Shaping an antibody against a DUF1830 protein

The starting design is an antibody Fv, a pair of heavy-chain and light-chain variable domains, set against the strands and loops of a DUF1830 domain-containing protein from Oscillatoriales. Every structure and outcome here comes from computer prediction, not measurement, and real binding may differ.

Target sequence: MTIALDRLPKKQEQKFLCFYVNTTHKMQIARISNVENQYWERAVFPGERFLFEGVPEAELEIHQAQENGEIRCERFLCQDLKVDE

Starting design: VH: QVQLQQPGAELVKPGASVKLSCKASGYISALVYFNWVKQRPGQGLEWIGNILYYDGKTNYNEKFKRKATLTVDTSSSTAYMQLSSLTSDDSAVYYCVRYDFTGGIYIYWGQGTLVTVSA VL: DIVMTQAAPSVSVTPGESVSISCRSSKSLVDSSGITYLYWFLQRPGQSPQLLIYRLSNRASGVPDRFSGSGSGTAFTLRISRVEAEDVGVYYCLQSYESTKTFGAGTKLELK

Predicted starting complex, target first:
């Protein structure tokens, strides 16, 4: 039953470690949603940092509330967030 | 699928208060606003205010600041609006509206609660 | 508060033809990042409102491409091509530029 999972798409084999830190004073939601079968999201509090797995096409979304009651979304290529090796 | 459950109707006496509920189903991101909107019979839409789900921070339309109080209960995924000192001018449908801005903009409207203030 | 004006209380259109609904704001709805905080909603008879267009020109999920939004910082248009019977209802614009949100008075779409 595990053989089909061992045949993951070639792009998933190009995984790498990424880093993000919330340098603002507001809570953020970090999210990846543009890669099939790799959806996740988490809260990122002010000053919090975390490591996560990226693939070449993945974008990290950073959502934050604005004073006008709207939500700002910034997008980063995960390739630009790689940890230096 | 996101669904918002509001009671269908409330019949109340002038001078009383009523607390309207809006129960959300499914996952709720911390960055979701619950908005409340008033519509009198045959009339347009009026924005009352909103509340940020995760911290309870509110913004009010000044017209409603002394009429409405917004709260959330994160343990039950329910937003509330209390209307005080009811008069016939408060008779309307009150919509709960969930604004979800993640991955695009998704706006979900409840079916509304008809509040009738009757002497 | 920002005043939203929909000057036409109603518009009539022959099925299959196109119609435009106008909305104006008392101040610019464009922020420093170039985002225009204008929304369009449709309320069909007996129903809750539904989102059609967000942030000027973006169609909400499931909204047909015959609905399009456009405009400047203070003057906005919702265009509906090939109008169908299910398009009947009241169309509202909303500004979300300020913390206090305001709707236009609505424009009723009727079929000839």
């Amino acid at each position: 039953m595990t053989i089909a999972l061992d045949r993951l798409p070639k792009k998933q084999e190009q995984k790498f470690l990424c880093f993000y830190v919330n340098t603002t004073h507001k809570m953020q939601i970090a999210r990846i949603s543009n890669v099939e079968n790799q959806y996740w999201e988490r809260a990122v509090f002010p000053g919090e940092r975390f490591l996560f797995e990226g693939v070449p096409e993945a974008e990290l979304e950073i959502h934050q509330a604005q004073e006008n009651g709207e939500i700002r979304c910034e997008r980063f290529l995960c390739q630009d967030l790689k940890v230096d090796e | 699928q996101v669904q918002l459950q509001q009671p269908g109707a409330e019949l109340v006496k002038p001078g009383a208060s009523v607390k309207l509920s809006c129960k959300a189903s499914g996952y709720i991101s911390a960055l979701v606003y619950f908005n409340w909107v008033k519509q009198r019979p045959g009339q347009g839409l009026e924005w009352i205010g909103n509340i940020l789900y995760y911290d309870g921070k509110t913004n009010y339309n000044e017209k409603f600041k002394r009429k409405a109080t917004l709260t959330v209960d994160t343990s039950s995924s329910t937003a509330y609006m209390q209307l005080s000192s009811l008069t016939s001018d408060d008779s309307a449908v009150y919509y709960c509206v969930r604004y979800d801005f993640t991955g695009g903009i998704y706006i979900y409207w409840g079916q509304g609660t008809l509040v009738t203030v009757s002497a | 508060d920002i005043v939203m004006t929909q000057a036409a209380p109603s518009v009539s259109v022959t099925p299959g033809e196109s119609v435009s609904i106008s909305c104006r704001s008392s101040k610019s709805l464009v922020d420093s990042s170039g985002i225009t905080y204008l929304y369009w909603f449709l309320q069909r008879p007996g129903q809750s409102p539904q989102l059609l267009i967000y942030r000027l020109s973006n169609r909400a999920s499931g909204v047909p491409d015959r609905f399009s939004g456009s405009g400047s910082g203070t003057a906005f248009t919702l265009r509906i091509s090939r109008v169908e019977a299910e398009d009947v209802g009241v169309y509202y614009c909303l500004q979300s530029y300020e913390s206090t949100k305001t709707f236009g008075a609505g424009t009723k779409l009727e079929l000839k």

Residues are numbered sequentially along each chain, not by an antibody convention. The heavy chain covers a largely nonpolar patch. Its Leu31 rests against target Met27, Ile29, His63, Gln64 and Ile71, its Tyr54 against Met27, its Tyr33 against Gly69 and Ile71, and its Phe101 against Glu70 and Ile71.

The light chain is the more polar partner. Its Tyr37, Tyr39, Arg55 and Ser96 gather around target Glu70, with Arg55 forming a salt bridge, while its Tyr97 and Lys101 hydrogen-bond to target Asn68. For now, this design is the running best.

Heavy-chain Tyr106, in CDR-H3, has no steady contact with the target. Does the Y106E variant show enhanced predicted affinity over the running best?

Prediction: Yes, enhanced. Glu106 makes no steady contact either. Elsewhere, heavy-chain Tyr99 gains a hydrogen bond to the backbone of target Ile71 and light-chain Ser96 gains one to target Asn68, while heavy-chain Leu31 slips off Ile71. The benefit is probably indirect, perhaps a change in how the loop settles. Y106E is carried forward.

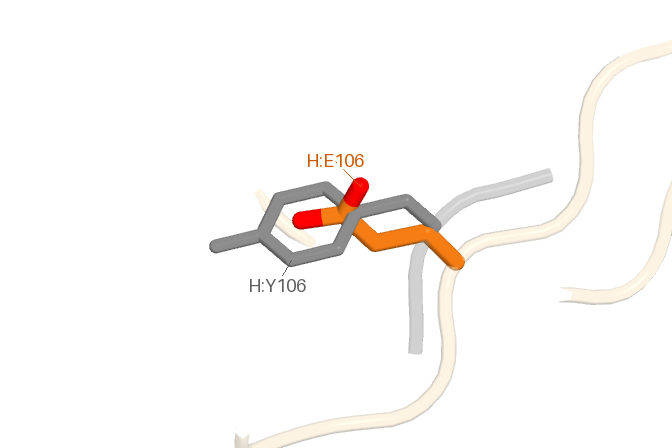
Heavy-chain Y106E, with no target residue near enough to draw; close-ups show the old side chain in gray, the new one in orange and target residues in blue. The close-ups each come from a single predicted structure, whose polar contacts are dashed; a bond that most other predictions lack is treated as absent in the text.

Heavy-chain Thr102, also in CDR-H3, hydrogen-bonds through its backbone to target Arg31. True or false: the T102I variant is predicted to bind the target less tightly than the running best does.

Prediction: False; it binds more tightly. Ile102 gives up that bond and packs against target Ile29, Arg31 and His63, and heavy-chain Leu31 returns to Ile71. Isoleucine keeps threonine's branched shape but is longer and wholly nonpolar, which probably suits Ile29 and the hydrocarbon stem of Arg31. T102I joins the running best.

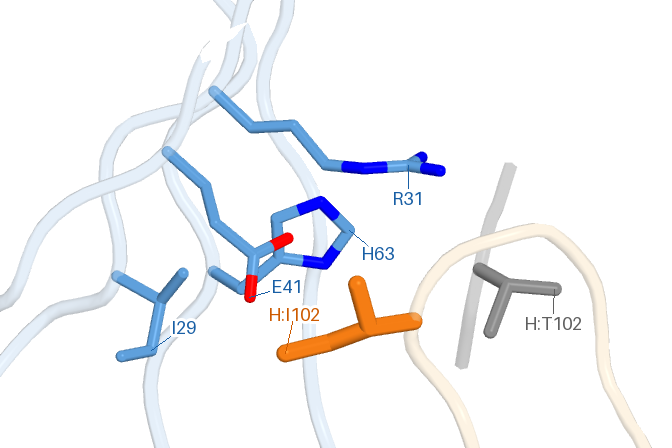
Heavy-chain T102I beside target Ile29, Arg31, Glu41 and His63.

Next door, heavy-chain Phe101 lies against target Glu70 and Ile71. Say we engineer F101Y into the binder. Does the model give a gain, a loss, or no real change in binding?

Prediction: No real change. Tyr101 keeps the packing and adds a hydrogen bond to the backbone of target Gly69, while light-chain Ser96 loses its bond to Asn68. The shared ring seems to do most of the work. The running best keeps Phe101.

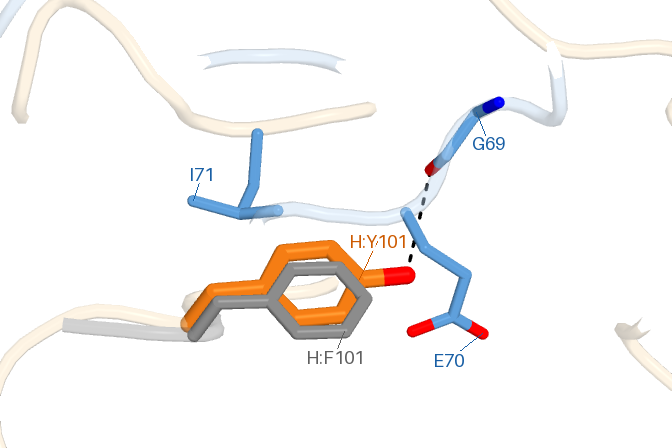
Heavy-chain F101Y with target Gly69, Glu70 and Ile71.

Light-chain Tyr39, in CDR-L1, both hydrogen-bonds to and leans on target Glu70, and light-chain Lys101, in CDR-L3, bonds to the backbone of target Asn68. Is predicted affinity enhanced in the Y39I + K101H variant?

Prediction: No, comparable. Ile39 only grazes Glu70, but His101 preserves the bond to Asn68. Light-chain Tyr97 loses its own bond to Asn68, while heavy-chain Tyr33 picks up contacts with target Gln66 and Glu70. Gains and losses may cancel, though the two mutations cannot be judged separately. Neither is kept.

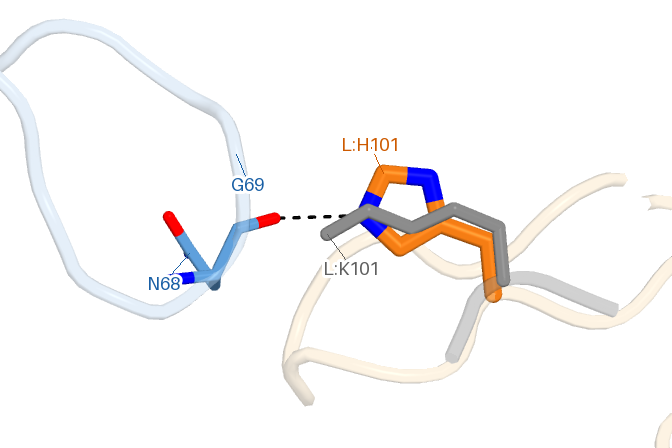
Light-chain K101H near target Asn68 and Gly69.

Light-chain Tyr37, in CDR-L1, hydrogen-bonds to target Gln66 and packs against Glu70. True or false: in the model, the Y37R variant binds less tightly than the running best.

Prediction: True, and by a wide margin. Arg37 forms a salt bridge with Glu70, yet the Gln66 bond disappears, light-chain Tyr39 stops packing on Glu70, and light-chain Ser96 lets go of Asn68. Glu70 already has light-chain Arg55 as a partner, so another positive charge may add little while disturbing a fit built around the ring. Tyr37 stays.

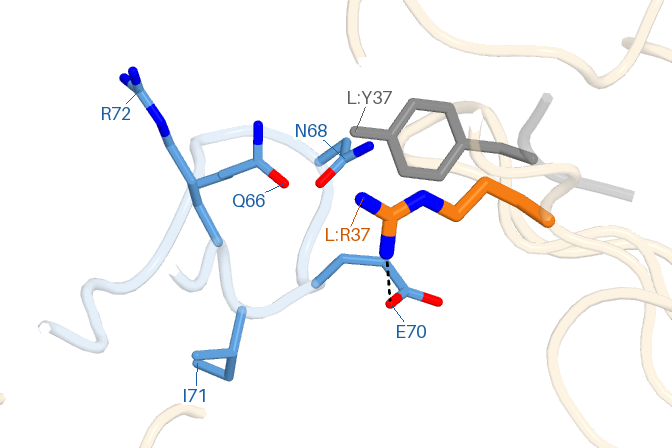
Light-chain Y37R among target Gln66, Asn68, Glu70, Ile71 and Arg72.

Light-chain Val30 sits in the same loop without steadily touching the target. Suppose we introduce V30L. Is the expected result a gain, a loss, or no real change in binding?

Prediction: No real change. Leu30 also stays clear of the target, and the other contacts hold. A modest nonpolar swap away from the contact surface is apparently tolerated, and the running best is unchanged.

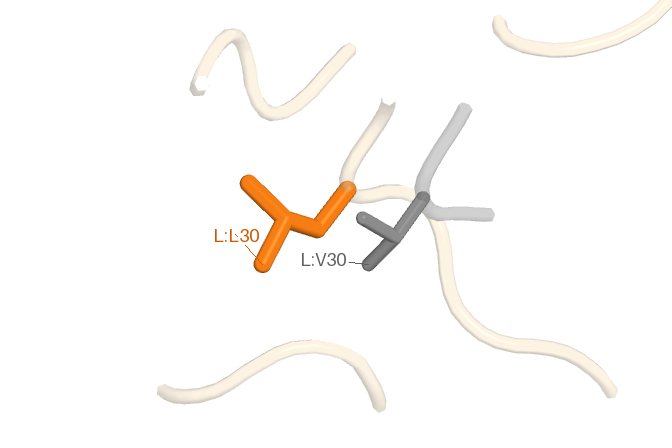
Light-chain V30L, with no target residue close enough to appear.

Heavy-chain Tyr33, in CDR-H1, lays its ring against target Gly69 and Ile71. Does the Y33S variant improve on the predicted affinity of the running best?

Prediction: No, it is diminished. Ser33 has no steady target contact, and a new hydrogen bond from light-chain Ser99 to the backbone of target Glu67 does not make up the difference. Serine is presumably too short to cover the surface the ring did. The mutation is dropped.

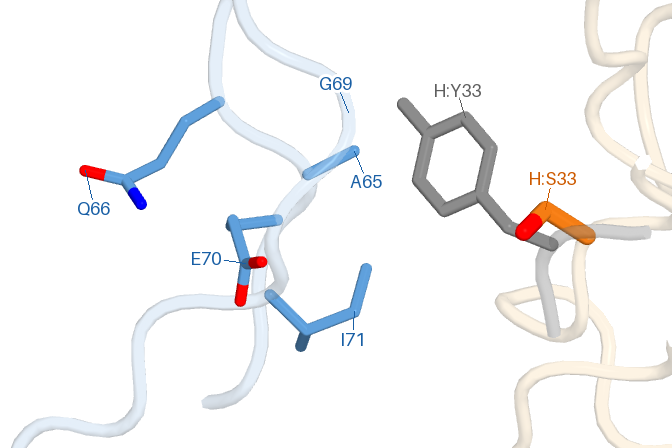
Heavy-chain Y33S facing target Ala65, Gln66, Gly69, Glu70 and Ile71.

Light-chain Ile35, in CDR-L1, makes no steady target contact, and light-chain Glu98, in CDR-L3, just brushes target Asn68. True or false: the I35F + E98L variant is expected to bind less tightly than the running best.

Prediction: True, it binds less tightly. Phe35 finds no partner, and Leu98 still only brushes Asn68. Light-chain Ser99 now packs against Asn68, while light-chain Ser96 loses its packing on Glu70. The extra nonpolar surface seems to have nothing to cover, but the loss cannot be assigned to either mutation. Both are discarded.

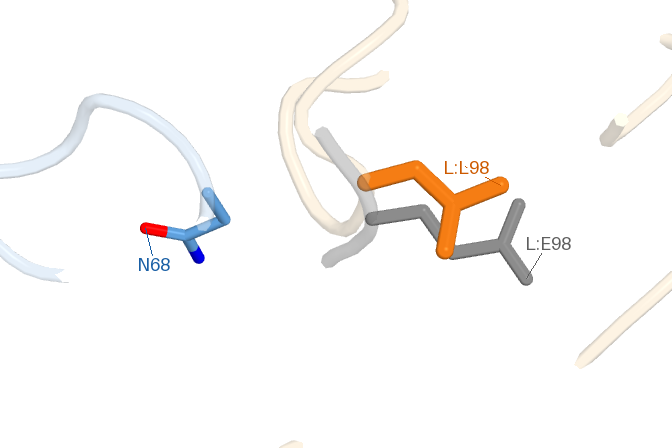
Light-chain E98L next to target Asn68.

Light-chain Ser33, in CDR-L1, has no steady hold on the target in the running best. Say we make S33N. Gain, loss, or no real change in predicted binding?

Prediction: No real change. Asn33 makes glancing contact with target Arg72, and heavy-chain Tyr54 loses a contact with target Phe45. So light a touch from another small polar residue probably counts for little. Ser33 remains.

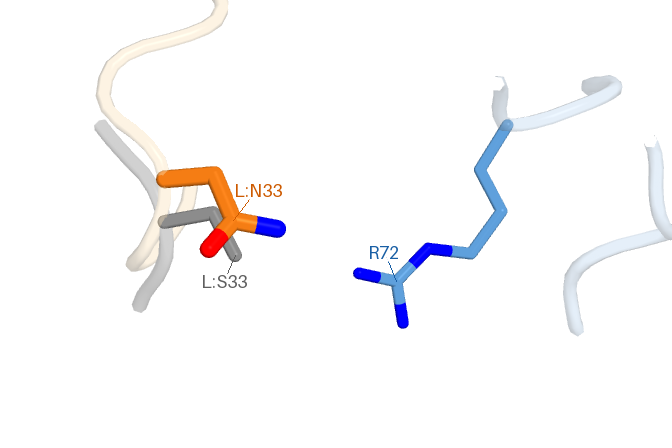
Light-chain S33N near target Arg72.

Heavy-chain Leu52, in CDR-H2, grazes target Ala65. Does the L52V variant show enhanced affinity in the model?

Prediction: No, it is greatly diminished. Val52 falls short of the target, and heavy-chain Tyr33 loses its packing on Ile71, although contacts with target Glu41 and Glu67 appear elsewhere. Losing the faint Ala65 contact hardly explains so large a drop. Leu52 may instead help position Tyr33, and it stays in the running best.

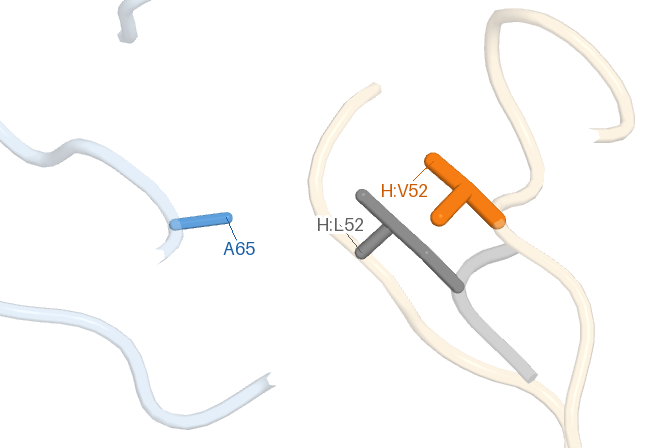
Heavy-chain L52V with target Ala65.

Heavy-chain Ala30, in CDR-H1, lightly touches target Met27, and heavy-chain Phe101 still rests on Glu70 and Ile71. True or false: the A30P + F101Y variant is predicted to bind less tightly than the running best.

Prediction: False; it binds more tightly. Pro30 packs against target Met27 and Ile29, and Tyr101 again adds its bond to the Gly69 backbone. F101Y alone made no real difference on this same background, so the gain probably comes from proline, by itself or in concert with the tyrosine. Its compact nonpolar ring suits this patch and may also stiffen the loop. Both mutations are carried forward.

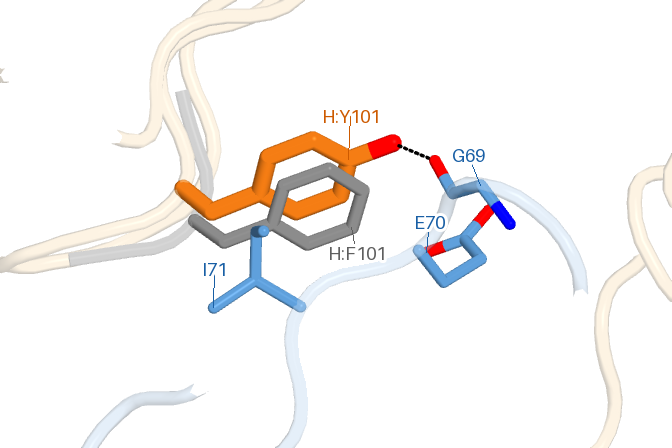
Heavy-chain F101Y, made here together with A30P, beside target Gly69, Glu70 and Ile71.

Heavy-chain Tyr101 now packs against target Glu70 and Ile71 and bonds to the Gly69 backbone. Say we engineer in Y101N. Should we expect a gain, a loss, or no real change in binding?

Prediction: Loss. Asn101 still touches Ile71 and hydrogen-bonds to its backbone, but it gives up Glu70 and Gly69. With phenylalanine and tyrosine about equal here, the likely requirement is a broad aromatic face, which a hydrogen bond cannot replace. Tyr101 is retained.

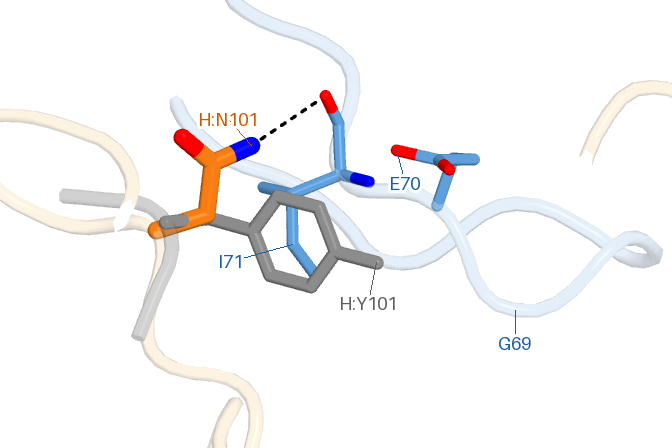
Heavy-chain Y101N against target Gly69, Glu70 and Ile71.

In CDR-H2, heavy-chain Leu52 skims target Ala65, while heavy-chain Tyr54 packs against target Met27 and bonds to its backbone. Does the L52F + Y54H variant show enhanced predicted affinity over the running best?

Prediction: No, it is sharply diminished. Phe52 packs against Ala65, but His54 has no steady contact. The damage reaches CDR-H3, where heavy-chain Tyr101 leaves Glu70 and Ile102 leaves Ile29 and Arg31. Losing the hold on Met27 could be responsible, as could crowding by Phe52, and this design cannot tell them apart. Neither mutation is kept.

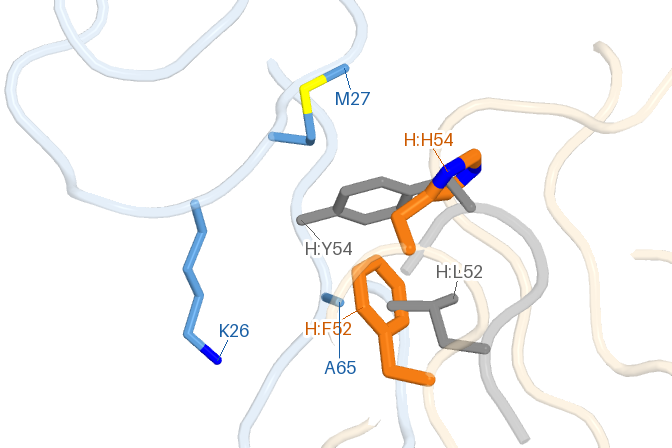
Heavy-chain L52F + Y54H with target Lys26, Met27 and Ala65.

Heavy-chain Tyr33 continues to cover target Gly69 and Ile71. True or false: the Y33F variant has weaker computed binding than the running best.

Prediction: True, it is weaker. Phe33 keeps both contacts and adds target Ala65, but its heavy-chain neighbours lose ground: Leu31 comes off Ile71, Tyr101 off Glu70 and Ile102 off Ile29. Since serine also falls short, both ring and hydroxyl seem to matter. The hydroxyl has no steady target bond in the running best, so the contacts leave its role unclear. Tyr33 stays.

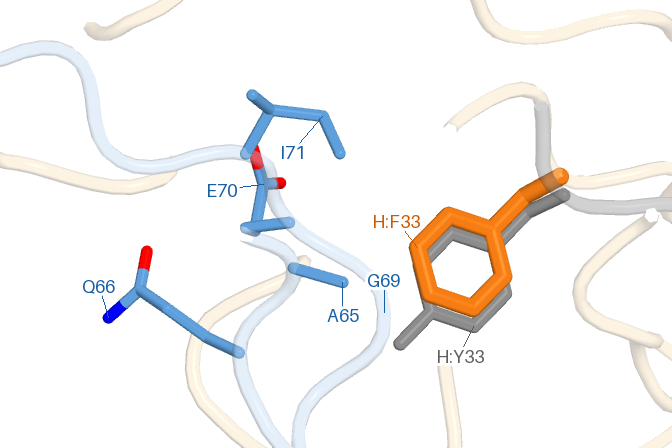
Heavy-chain Y33F beside target Ala65, Gln66, Gly69, Glu70 and Ile71.

Heavy-chain Ile102 nestles against target Ile29, Arg31 and His63. Suppose we substitute I102F. Gain, loss, or no real change in modelled binding?

Prediction: Loss. Phe102 keeps only Arg31. Heavy-chain Tyr27 reaches target Glu41, but heavy-chain Leu31 and Tyr101 lose their packing on Ile71 and Glu70, respectively. Isoleucine outdoes both the smaller, polar threonine and this larger, flat ring, which suggests that shape matters as well as nonpolar character. Ile102 is retained.

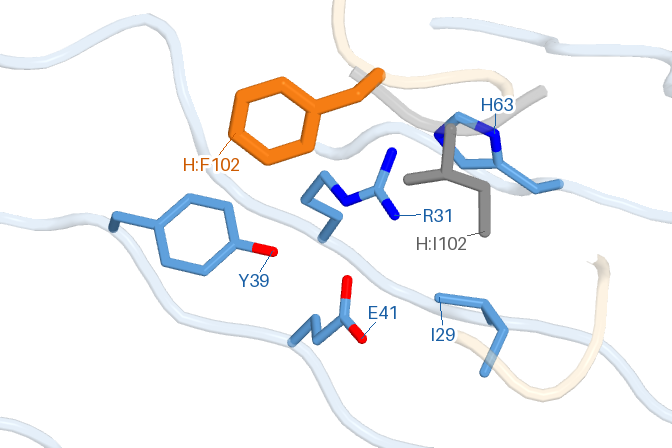
Heavy-chain I102F near target Ile29, Arg31, Tyr39, Glu41 and His63.

Heavy-chain Pro30 sits against target Met27 and Ile29. Is predicted affinity enhanced in the P30N variant?

Prediction: No, it is much diminished. Asn30 keeps Met27 but loses Ile29, even as heavy-chain Tyr27 gains a hydrogen bond to target Glu41. A polar amide probably suits this greasy patch poorly, and any stiffening from proline is gone. That reading also fits proline's earlier advantage over the smaller, more flexible alanine. Pro30 stays.

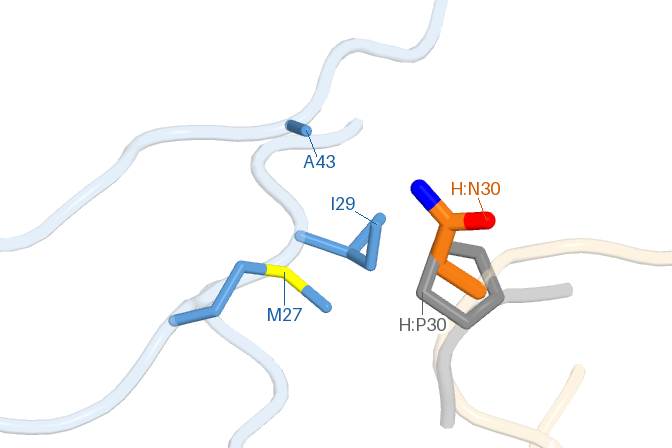
Heavy-chain P30N with target Met27, Ile29 and Ala43.

The best design overall carries heavy-chain A30P + F101Y + T102I + Y106E and the original light chain. It is predicted to bind far better than the starting design, and its modelled interface is a confident one.

Final design: VH: QVQLQQPGAELVKPGASVKLSCKASGYISPLVYFNWVKQRPGQGLEWIGNILYYDGKTNYNEKFKRKATLTVDTSSSTAYMQLSSLTSDDSAVYYCVRYDYIGGIEIYWGQGTLVTVSA VL: DIVMTQAAPSVSVTPGESVSISCRSSKSLVDSSGITYLYWFLQRPGQSPQLLIYRLSNRASGVPDRFSGSGSGTAFTLRISRVEAEDVGVYYCLQSYESTKTFGAGTKLELK

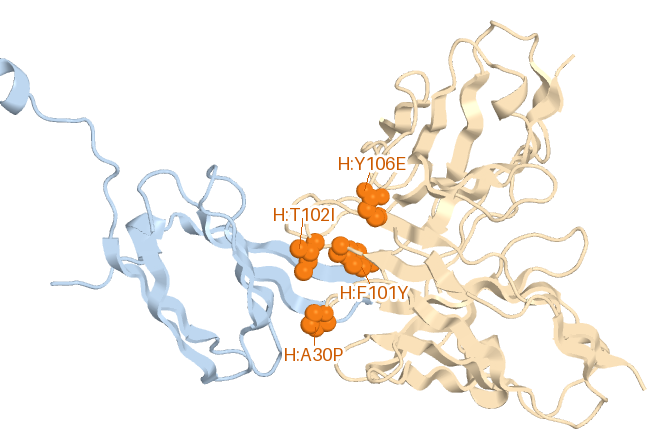
The whole final complex, with the target in pale blue, the binder in pale orange and the side chains that differ from the start as orange spheres.

What does this target want from a binder? The predictions favor closely fitted nonpolar side chains over its Met27, Ile29, Arg31 and His63: proline at heavy-chain 30 and isoleucine at 102, alongside the unvaried Leu31. Over target Gly69, Glu70 and Ile71 they favor aromatic rings, specifically tyrosine at heavy-chain 33 and either tyrosine or phenylalanine at 101. They also favor keeping heavy-chain Leu52 and Tyr54, and placing glutamate at 106, although it has no steady target contact.

On the light chain, the predictions favor keeping Tyr37 within the polar network that Tyr39, Arg55 and Ser96 form around target Glu70. In the final model, light-chain Tyr97, Ser99 and Lys101 meet target Asn68, and light-chain Asp31 and Ser33 engage target Arg72.

The changes to avoid, by these predictions, are small polar residues in place of the heavy-chain rings, a bulky ring at heavy-chain 102, a shorter side chain at heavy-chain 52, and arginine at light-chain 37. A new salt bridge or hydrogen bond tends not to pay when it costs the packing around it.